Substitutions in a minibinder against a MarR family regulator

The target is a MarR family transcriptional regulator from Thioalkalivibrio, possibly a single domain of it.

Target sequence: MPEATTQPEPLKTLPEETRLQALRLLAENPELTQRELADELGISLGATNYVLRALIDQGWVKAENFRKSHRKRAYLYLLTPAGLAEKLRVTRAFLALKQAKYRAIEQEIETLRRELREETGA

Starting binder sequence: SDEIYFLWALQLIRVLRRAARRARSRDDIDRILDALDELEKLIREEIKDPDYRRRALRRLRAARREVRAR

Co-folded model of the target and the binder:
């Protein structure tokens, strides 16, 4: 009994973060196989299949048969315009989040530096 | 939006250039050239902003030259 097909992936890999990572990888390399994508995402092949199906069902990714005479795998996973729009939306949101966290960390460091100067008299 | 279609066109151009570098037959090259022709039509139809359209067409024409030189 395959365990991976009956267990949901942890919610902590977040559909948006996992979706963004998948969209980013496919935007760079539409030629990735599902196994290669799973390796890059750090998740199981079954979970990768689920993510790809979800992206295709959402209309963000389209699987195309692009046959070259010597390539055995025939699929490319191309982002649609809607998928590119989603990639940009999430990228901007993630960037804003990272910038806010960076500013908070900067403030914490400055507070600690100030405390050290005041306590040590240096 | 035209930025989105511009990025989409660049994605497809990149794929076609990579395919051309790996092509081992004239049939493959001809299919890639046909795909570039179809992409040009889509760029002209879907990208309204003249700047984005011009930039996409510049990239496509460079790719076509590279593919034809094969």
């Amino acid at each position: 009994m395959p365990e991976a097909t009956t267990q949901p992936e942890p919610l902590k890999t977040l559909p948006e973060e996992t979706r963004l990572q998948a969209l980013r990888l496919l935007a760079e390399n539409p030629e990735l196989t599902q196994r290669e994508l799973a390796d890059e995402l750090g998740i199981s092949l079954g979970a990768t299949n689920y993510v790809l199906r979800a992206l295709i069902d959402q209309g963000w990714v389209k699987a195309e048969n692009f046959r070259k005479s010597h390539r055995k795998r025939a699929y490319l996973y191309l982002l649609t315009p809607a998928g590119l729009a989603e990639k940009l939306r999430v990228t901007r949101a993630f960037l804003a989040l990272k910038q806010a966290k960076y500013r908070a960390i900067e403030q914490e460091i400055e507070t600690l530096r100030r405390e050290l100067r005041e306590e040590t008299g240096a | 939006s035209d930025e989105i279609y511009f990025l989409w066109a660049l994605q497809l151009i990149r794929v076609l250039r990579r395919a051309a570098r790996r092509a081992r037959s004239r049939d493959d090259i001809d299919r890639i050239l046909d795909a570039l022709d179809e992409l040009e039509k889509l760029i002209r139809e879907e990208i309204k902003d003249p700047d984005y359209r011009r930039r996409a067409l510049r990239r496509l024409r460079a790719a076509r030259r590279e593919v034809r030189a094969r």

Every structure and binding outcome here comes from computation, and nothing has been measured.

The first variant puts R14K into helix 1 of the starting binder, which serves as the template (the best design so far). The template has no reliable docked pose, so R14 has no known partner. The substitution is predicted to be harmful. Lysine keeps the positive charge, but the pose remains uncertain and there are no contacts to explain the loss.

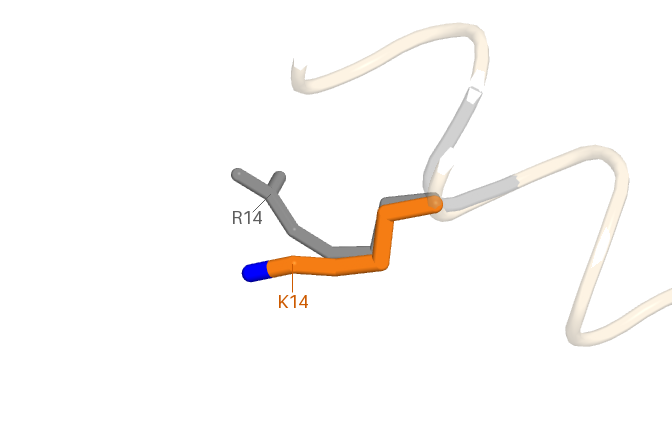
R14K with the old binder overlaid on the new pose and no target residue close enough to draw; close-ups show old side chains in gray, new ones in orange and target residues in blue. Here and below, any dashes link polar atoms that lie close in one sampled model; a bond that most other predictions lack is treated as absent in the text.

Next come W8F in helix 1 and R24E in a binder loop, neither at a position with established contacts. Together they are predicted to be harmful. One shrinks an aromatic ring system and the other reverses a charge, but without a dependable pose their effects cannot be told apart.

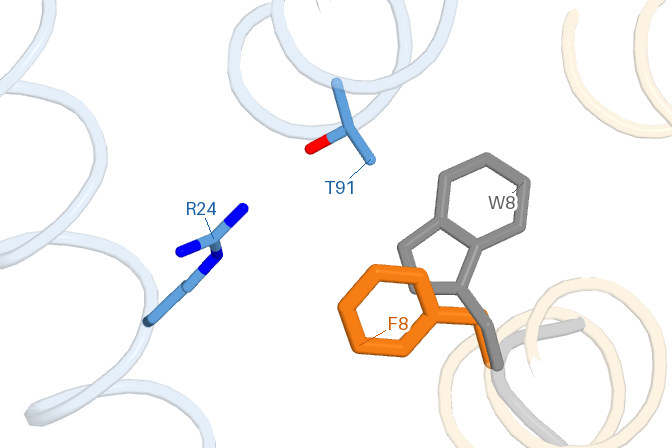
W8F near target R24 and T91, with the old binder overlaid on the new pose.

I32A shortens a hydrophobic side chain in helix 2 whose partners are likewise unknown. The prediction is that this is harmful. The binder still does not dock convincingly, so the cause stays open.

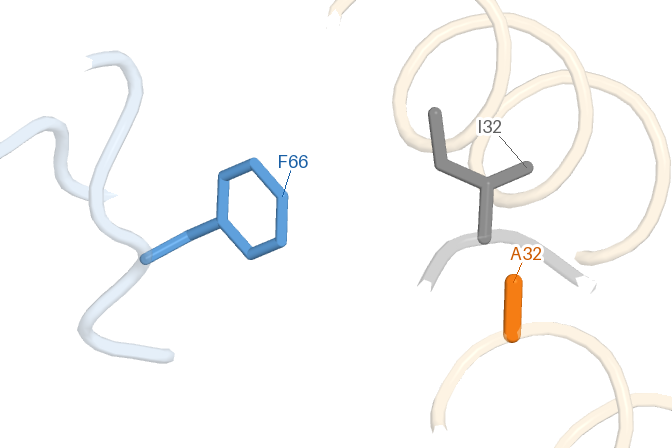
I32A beside target F66.

Q11I replaces a polar helix 1 residue, also without a defined partner, with a branched hydrophobic one. It is predicted to be harmful. No clear pose emerges, which suggests that hydrophobicity at this position is not enough to settle the binder.

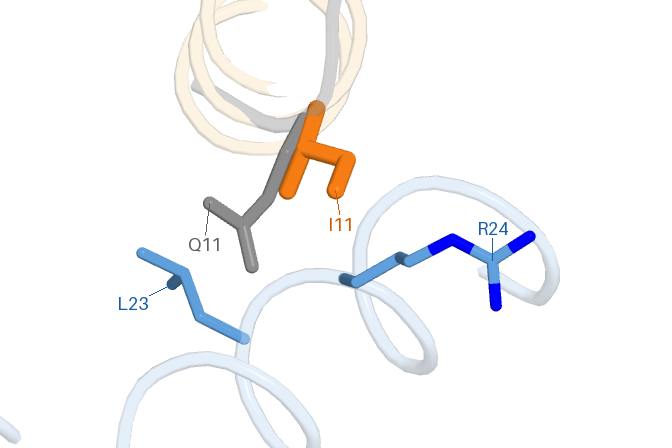
Q11I near target L23 and R24, with the old binder overlaid on the new pose.

Another variant combines W8H and A19L in helix 1 with R24E in the loop, all at sites lacking assigned contacts. The set is predicted to be harmful. Docking remains unresolved, and no single substitution can be blamed.

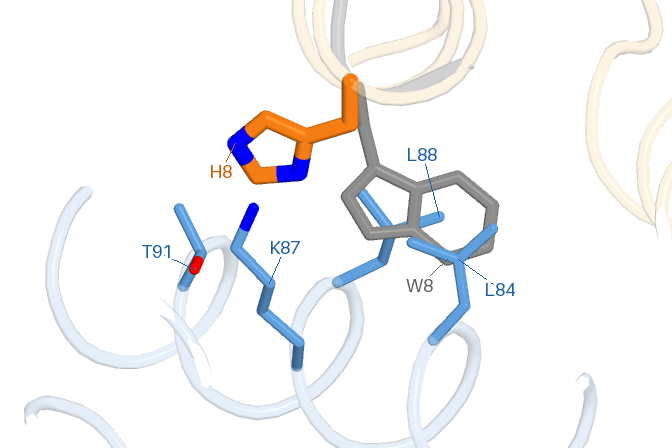
W8H near target L84, K87, L88 and T91, with the old binder overlaid on the new pose.

Q11W returns to the glutamine in helix 1, still without a known partner. This substitution is predicted to be helpful, and the variant becomes the template. The binder now has a defined pose, in which W11 rests against target A27, L78 and L79 and hydrogen bonds to the backbone of A27. A broad ring with a polar group can cover a hydrophobic patch while pairing with exposed backbone, which may be why tryptophan does what isoleucine does not.

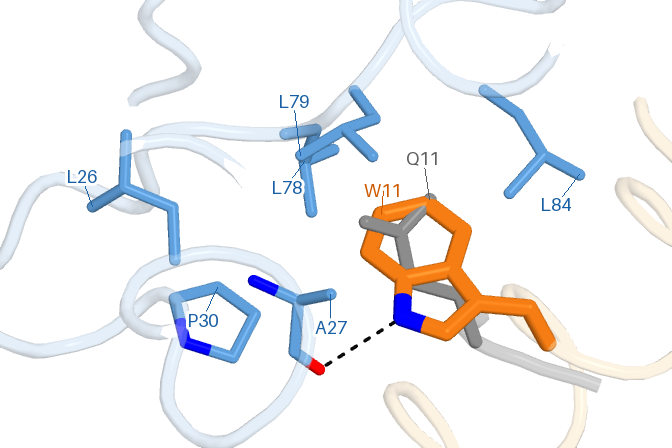
Q11W among target L26, A27, P30, L78, L79 and L84.

Y5R, V15E and R18Y are made together in helix 1. In the template, Y5 lies against target P81, V15 against target P30, and R18 hydrogen bonds to the backbone of target E28. The combination is predicted to be very harmful, and the defined pose is lost. Placing charges where nonpolar surfaces met two prolines is a plausible cause, although losing the arginine's hydrogen bond may also contribute.

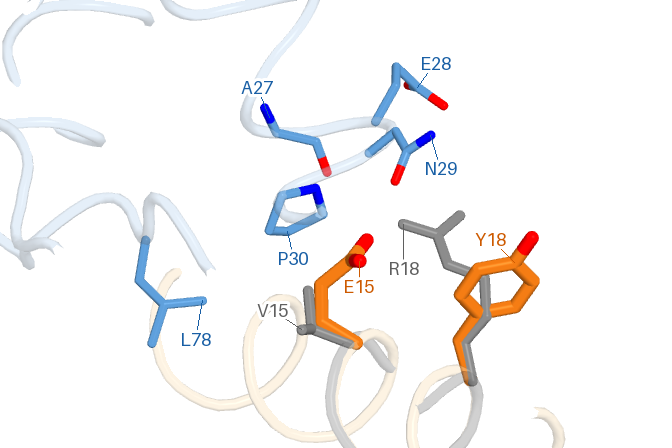
V15E and R18Y near target A27, E28, N29, P30 and L78, with the variant overlaid on the earlier pose.

Now W11Y is paired with A19L. W11 holds the patch at target A27, L78 and L79, while A19 only grazes target E31. The pair is predicted to be helpful and is carried forward. Y11 still contacts A27 and L79, with its hydrogen bond now going to the backbone of L79, and L19 reaches target E31 and F66. The longer leucine probably extends the buried surface, but either substitution could account for the gain.

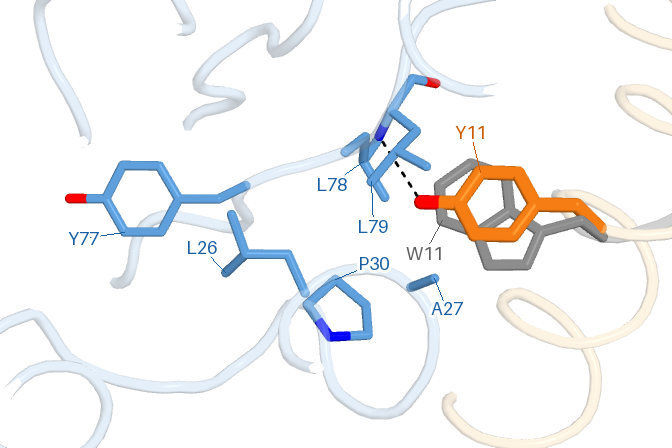
W11Y among target L26, A27, P30, Y77, L78 and L79.

D28E lengthens an acidic residue in binder helix 2 that has no persistent contact with the target. It is predicted to be harmless, with no clear gain, so the template stays. Binder E28 forms a salt bridge with target R67, and binder R31 gains a hydrogen bond to the backbone of target F66. Exposed polar pairs compete with water, which may be why these bonds add so little.

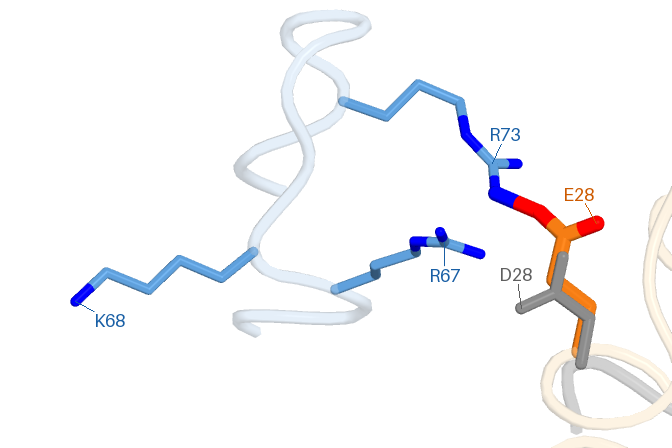
D28E near target R67, K68 and R73.

L7R and R31K alter one site in each of the two helices. L7 brushes target L84 and L88, and R31 leans on target F66. Prediction marks the pair as harmful. The new residues keep much the same contacts, so these do not explain the result. A charge beside two leucines may be costly, or lysine may cover the F66 ring less well than arginine's flat end group.

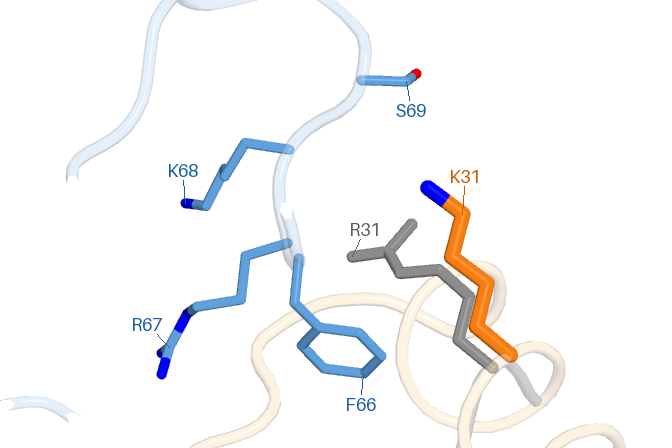
R31K near target F66, R67, K68 and S69.

The following variant carries Y11W and V15A. Y11 contacts target A27 and L79, bonding to the L79 backbone, and V15 sits against target P30. This is predicted to be strongly harmful. W11 recovers its earlier contacts, but A15 hardly reaches P30. Since tryptophan supported a defined pose when valine was present, the lost packing at position 15 is a likely contributor, though it is not tested alone.

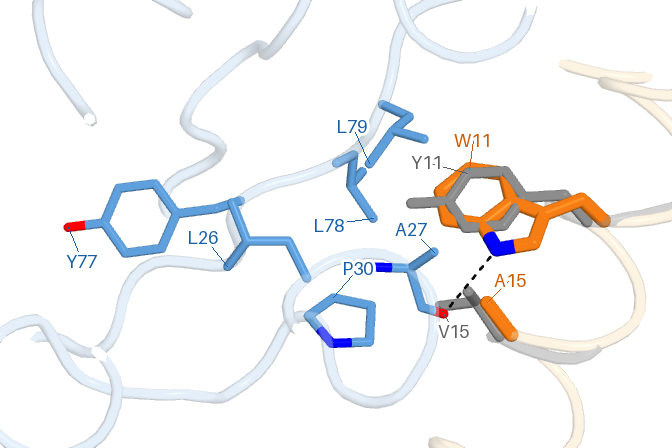
Y11W and V15A with target L26, A27, P30, Y77, L78 and L79.

R18Q in helix 1 comes with D27E and D28E in helix 2. R18 hydrogen bonds to the backbone of target E28 and touches target N29, while neither aspartate has a lasting partner. The three are predicted to be helpful together and enter the template. Q18 makes only faint contact with target E28, binder E27 stays free, and binder E28 again pairs with target R67. D28E alone made little difference, so that salt bridge is an incomplete explanation. Glutamate favors helices more than aspartate does, and the benefit might lie partly within the binder.

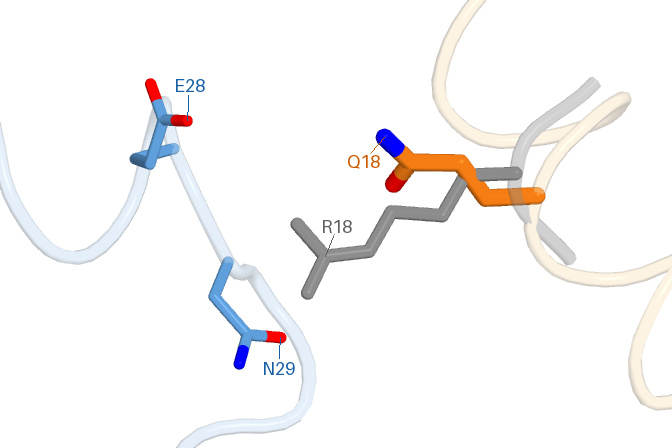
R18Q beside target E28 and N29.

L7Y places an aromatic ring where leucine lightly touches target L84 and L88. The outcome is predicted to be harmful. Y7 only skims L84 and no longer reaches L88. With both arginine and tyrosine, a larger, more polar side chain finds no extra packing here, so this edge of the interface may suit leucine better.

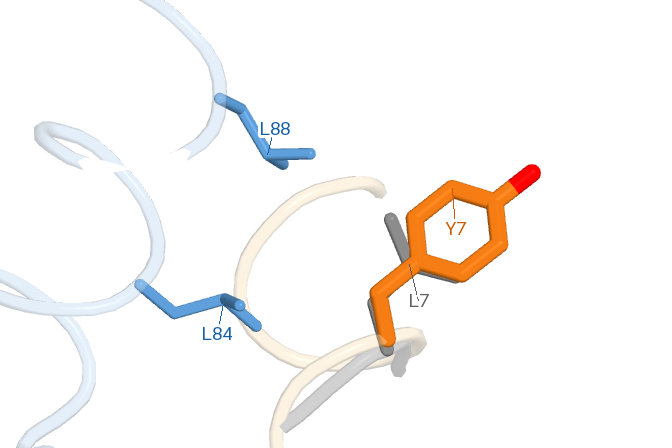
L7Y beside target L84 and L88.

L12M in helix 1 and L42W in helix 2 replace leucines that make no regular contact with the target. This variant is predicted to be helpful and takes over as the template. M12 packs against target L78, W42 just reaches target P81, and binder W8 gains contact with target L84. Flexible methionine may reach a surface that branched leucine cannot, though the credit belongs to the pair.

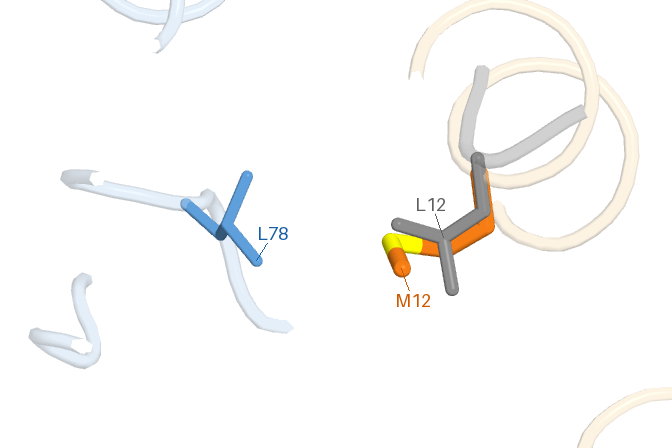
L12M beside target L78.

V15I adds one carbon to a valine that now touches both target P30 and L78. The change is predicted to be harmless but no improvement, and valine is kept. I15 retains P30 and loses L78. The site appears to accept either compact, branched side chain without rewarding the extra bulk.

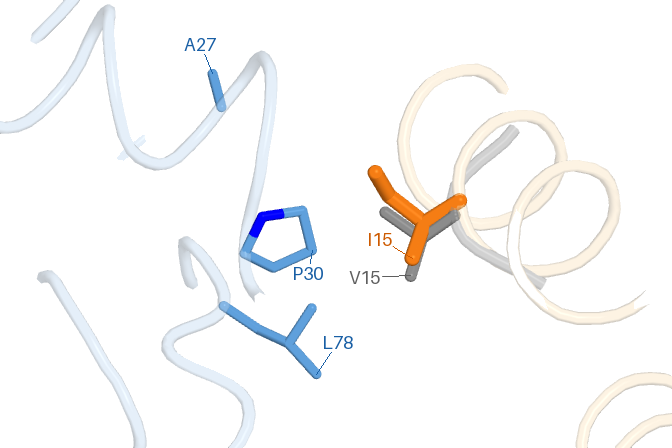
V15I near target A27, P30 and L78.

Y5W, V15Y and R31E are then tried together. Y5 rests on target P81, and V15 on target P30 and L78. R31 lies against target F66 and K68, close to the lysine's like charge, and hydrogen bonds to the F66 backbone. The predicted effect is very harmful. Locally the new residues look well placed: W5 keeps P81, Y15 adds target L76, and binder E31 contacts F66 and forms a salt bridge and a backbone hydrogen bond with target R67. However, binder E28 loses that arginine and touches target S69 instead, while binder L19 loses L76 and binder A35 loses F66. The new side chains may be winning their contacts by displacing their neighbors.

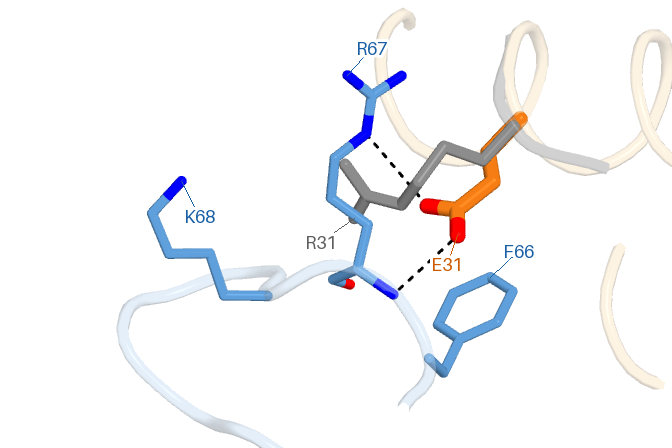
R31E near target F66, R67 and K68.

E28M, R31K and I32S all fall in helix 2. Binder E28 pairs with target R67, R31 contacts target F66 and K68, and I32 packs against F66. These substitutions are predicted to be harmful as a group. M28 and K31 both touch F66, but the salt bridge and R31's backbone hydrogen bond are gone, and neither S32 nor binder A35 holds the ring. Small, polar serine probably leaves F66 less well covered, though the polar losses could matter too.

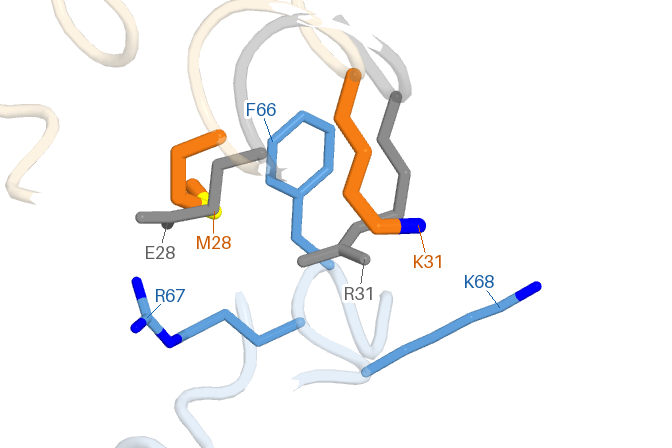
R31K and E28M near target F66, R67 and K68.

Y11P and R31D replace the tyrosine bonded to the backbone of target L79 and the arginine bonded to that of target F66. The pair is predicted to be severely harmful. The binder no longer has a reliable pose. Proline removes the aromatic anchor and tends to break a helix, while short aspartate is unlikely to reproduce arginine's packing, so both parts of the interface may suffer.

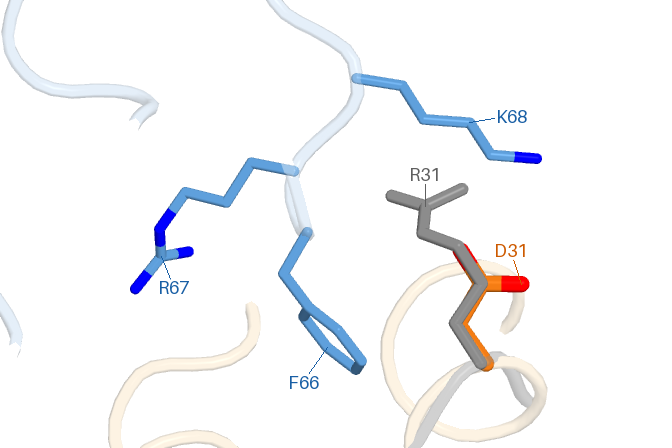
R31D near target F66, R67 and K68, with the variant overlaid on the earlier pose.

M12L and E28N change the binder residues that contact target L78 and R67, respectively. This combination is predicted to be harmful. L12 again fails to engage the target. N28 touches target F66 and hydrogen bonds to the backbone of R67 and K68, but the salt bridge is lost, as are R31's hydrogen bond and A35's contact with F66. The new bonds apparently do not repay these losses, and the two substitutions cannot be weighed separately.

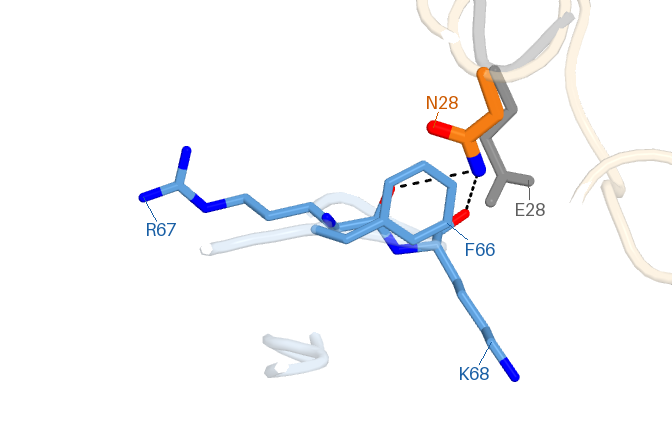
E28N near target F66, R67 and K68.

The best design overall is the template produced by L12M and L42W. Relative to the start it carries Q11Y, L12M, R18Q, A19L, D27E, D28E and L42W. It is predicted to bind far better, with a confidently modelled interface.

Final binder sequence: SDEIYFLWALYMIRVLRQLARRARSREEIDRILDALDELEKWIREEIKDPDYRRRALRRLRAARREVRAR

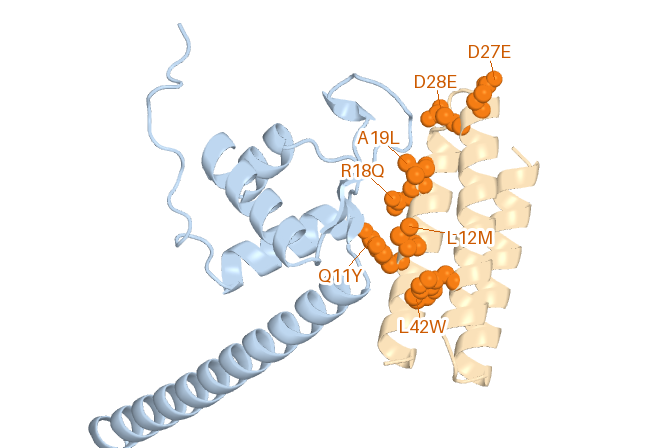
The final complex, with the target in pale blue, the binder in pale orange and side chains that differ from the start as orange spheres.

For this target, the predictions favor a largely hydrophobic face on binder helix 1, anchored by an aromatic residue at position 11 that can hydrogen bond to the target backbone. Tyrosine or tryptophan serves there, against target A27 and L79. Position 15 suits valine or isoleucine against target P30. Methionine at 12 reaches target L78, and leucine at 19 contacts target E31, F66 and L76, though each arrived with another substitution. Binder I4, Y5 and W8 extend this face over target T80, P81, L84 and A85. Polar contacts complete it: W8 and R14 bond to the backbone of target L79 and A27, respectively, and R22 pairs with target E31.

On helix 2, the predictions favor surrounding target F66 with R31, I32 and A35, and keeping glutamate at 28 opposite target R67, although that salt bridge brings little alone. They disfavor tyrosine at 7. On the weaker evidence of combined substitutions, they also disfavor proline at 11, a tiny, charged or bulky residue at 15, serine at 32, and lysine or an acid in place of R31.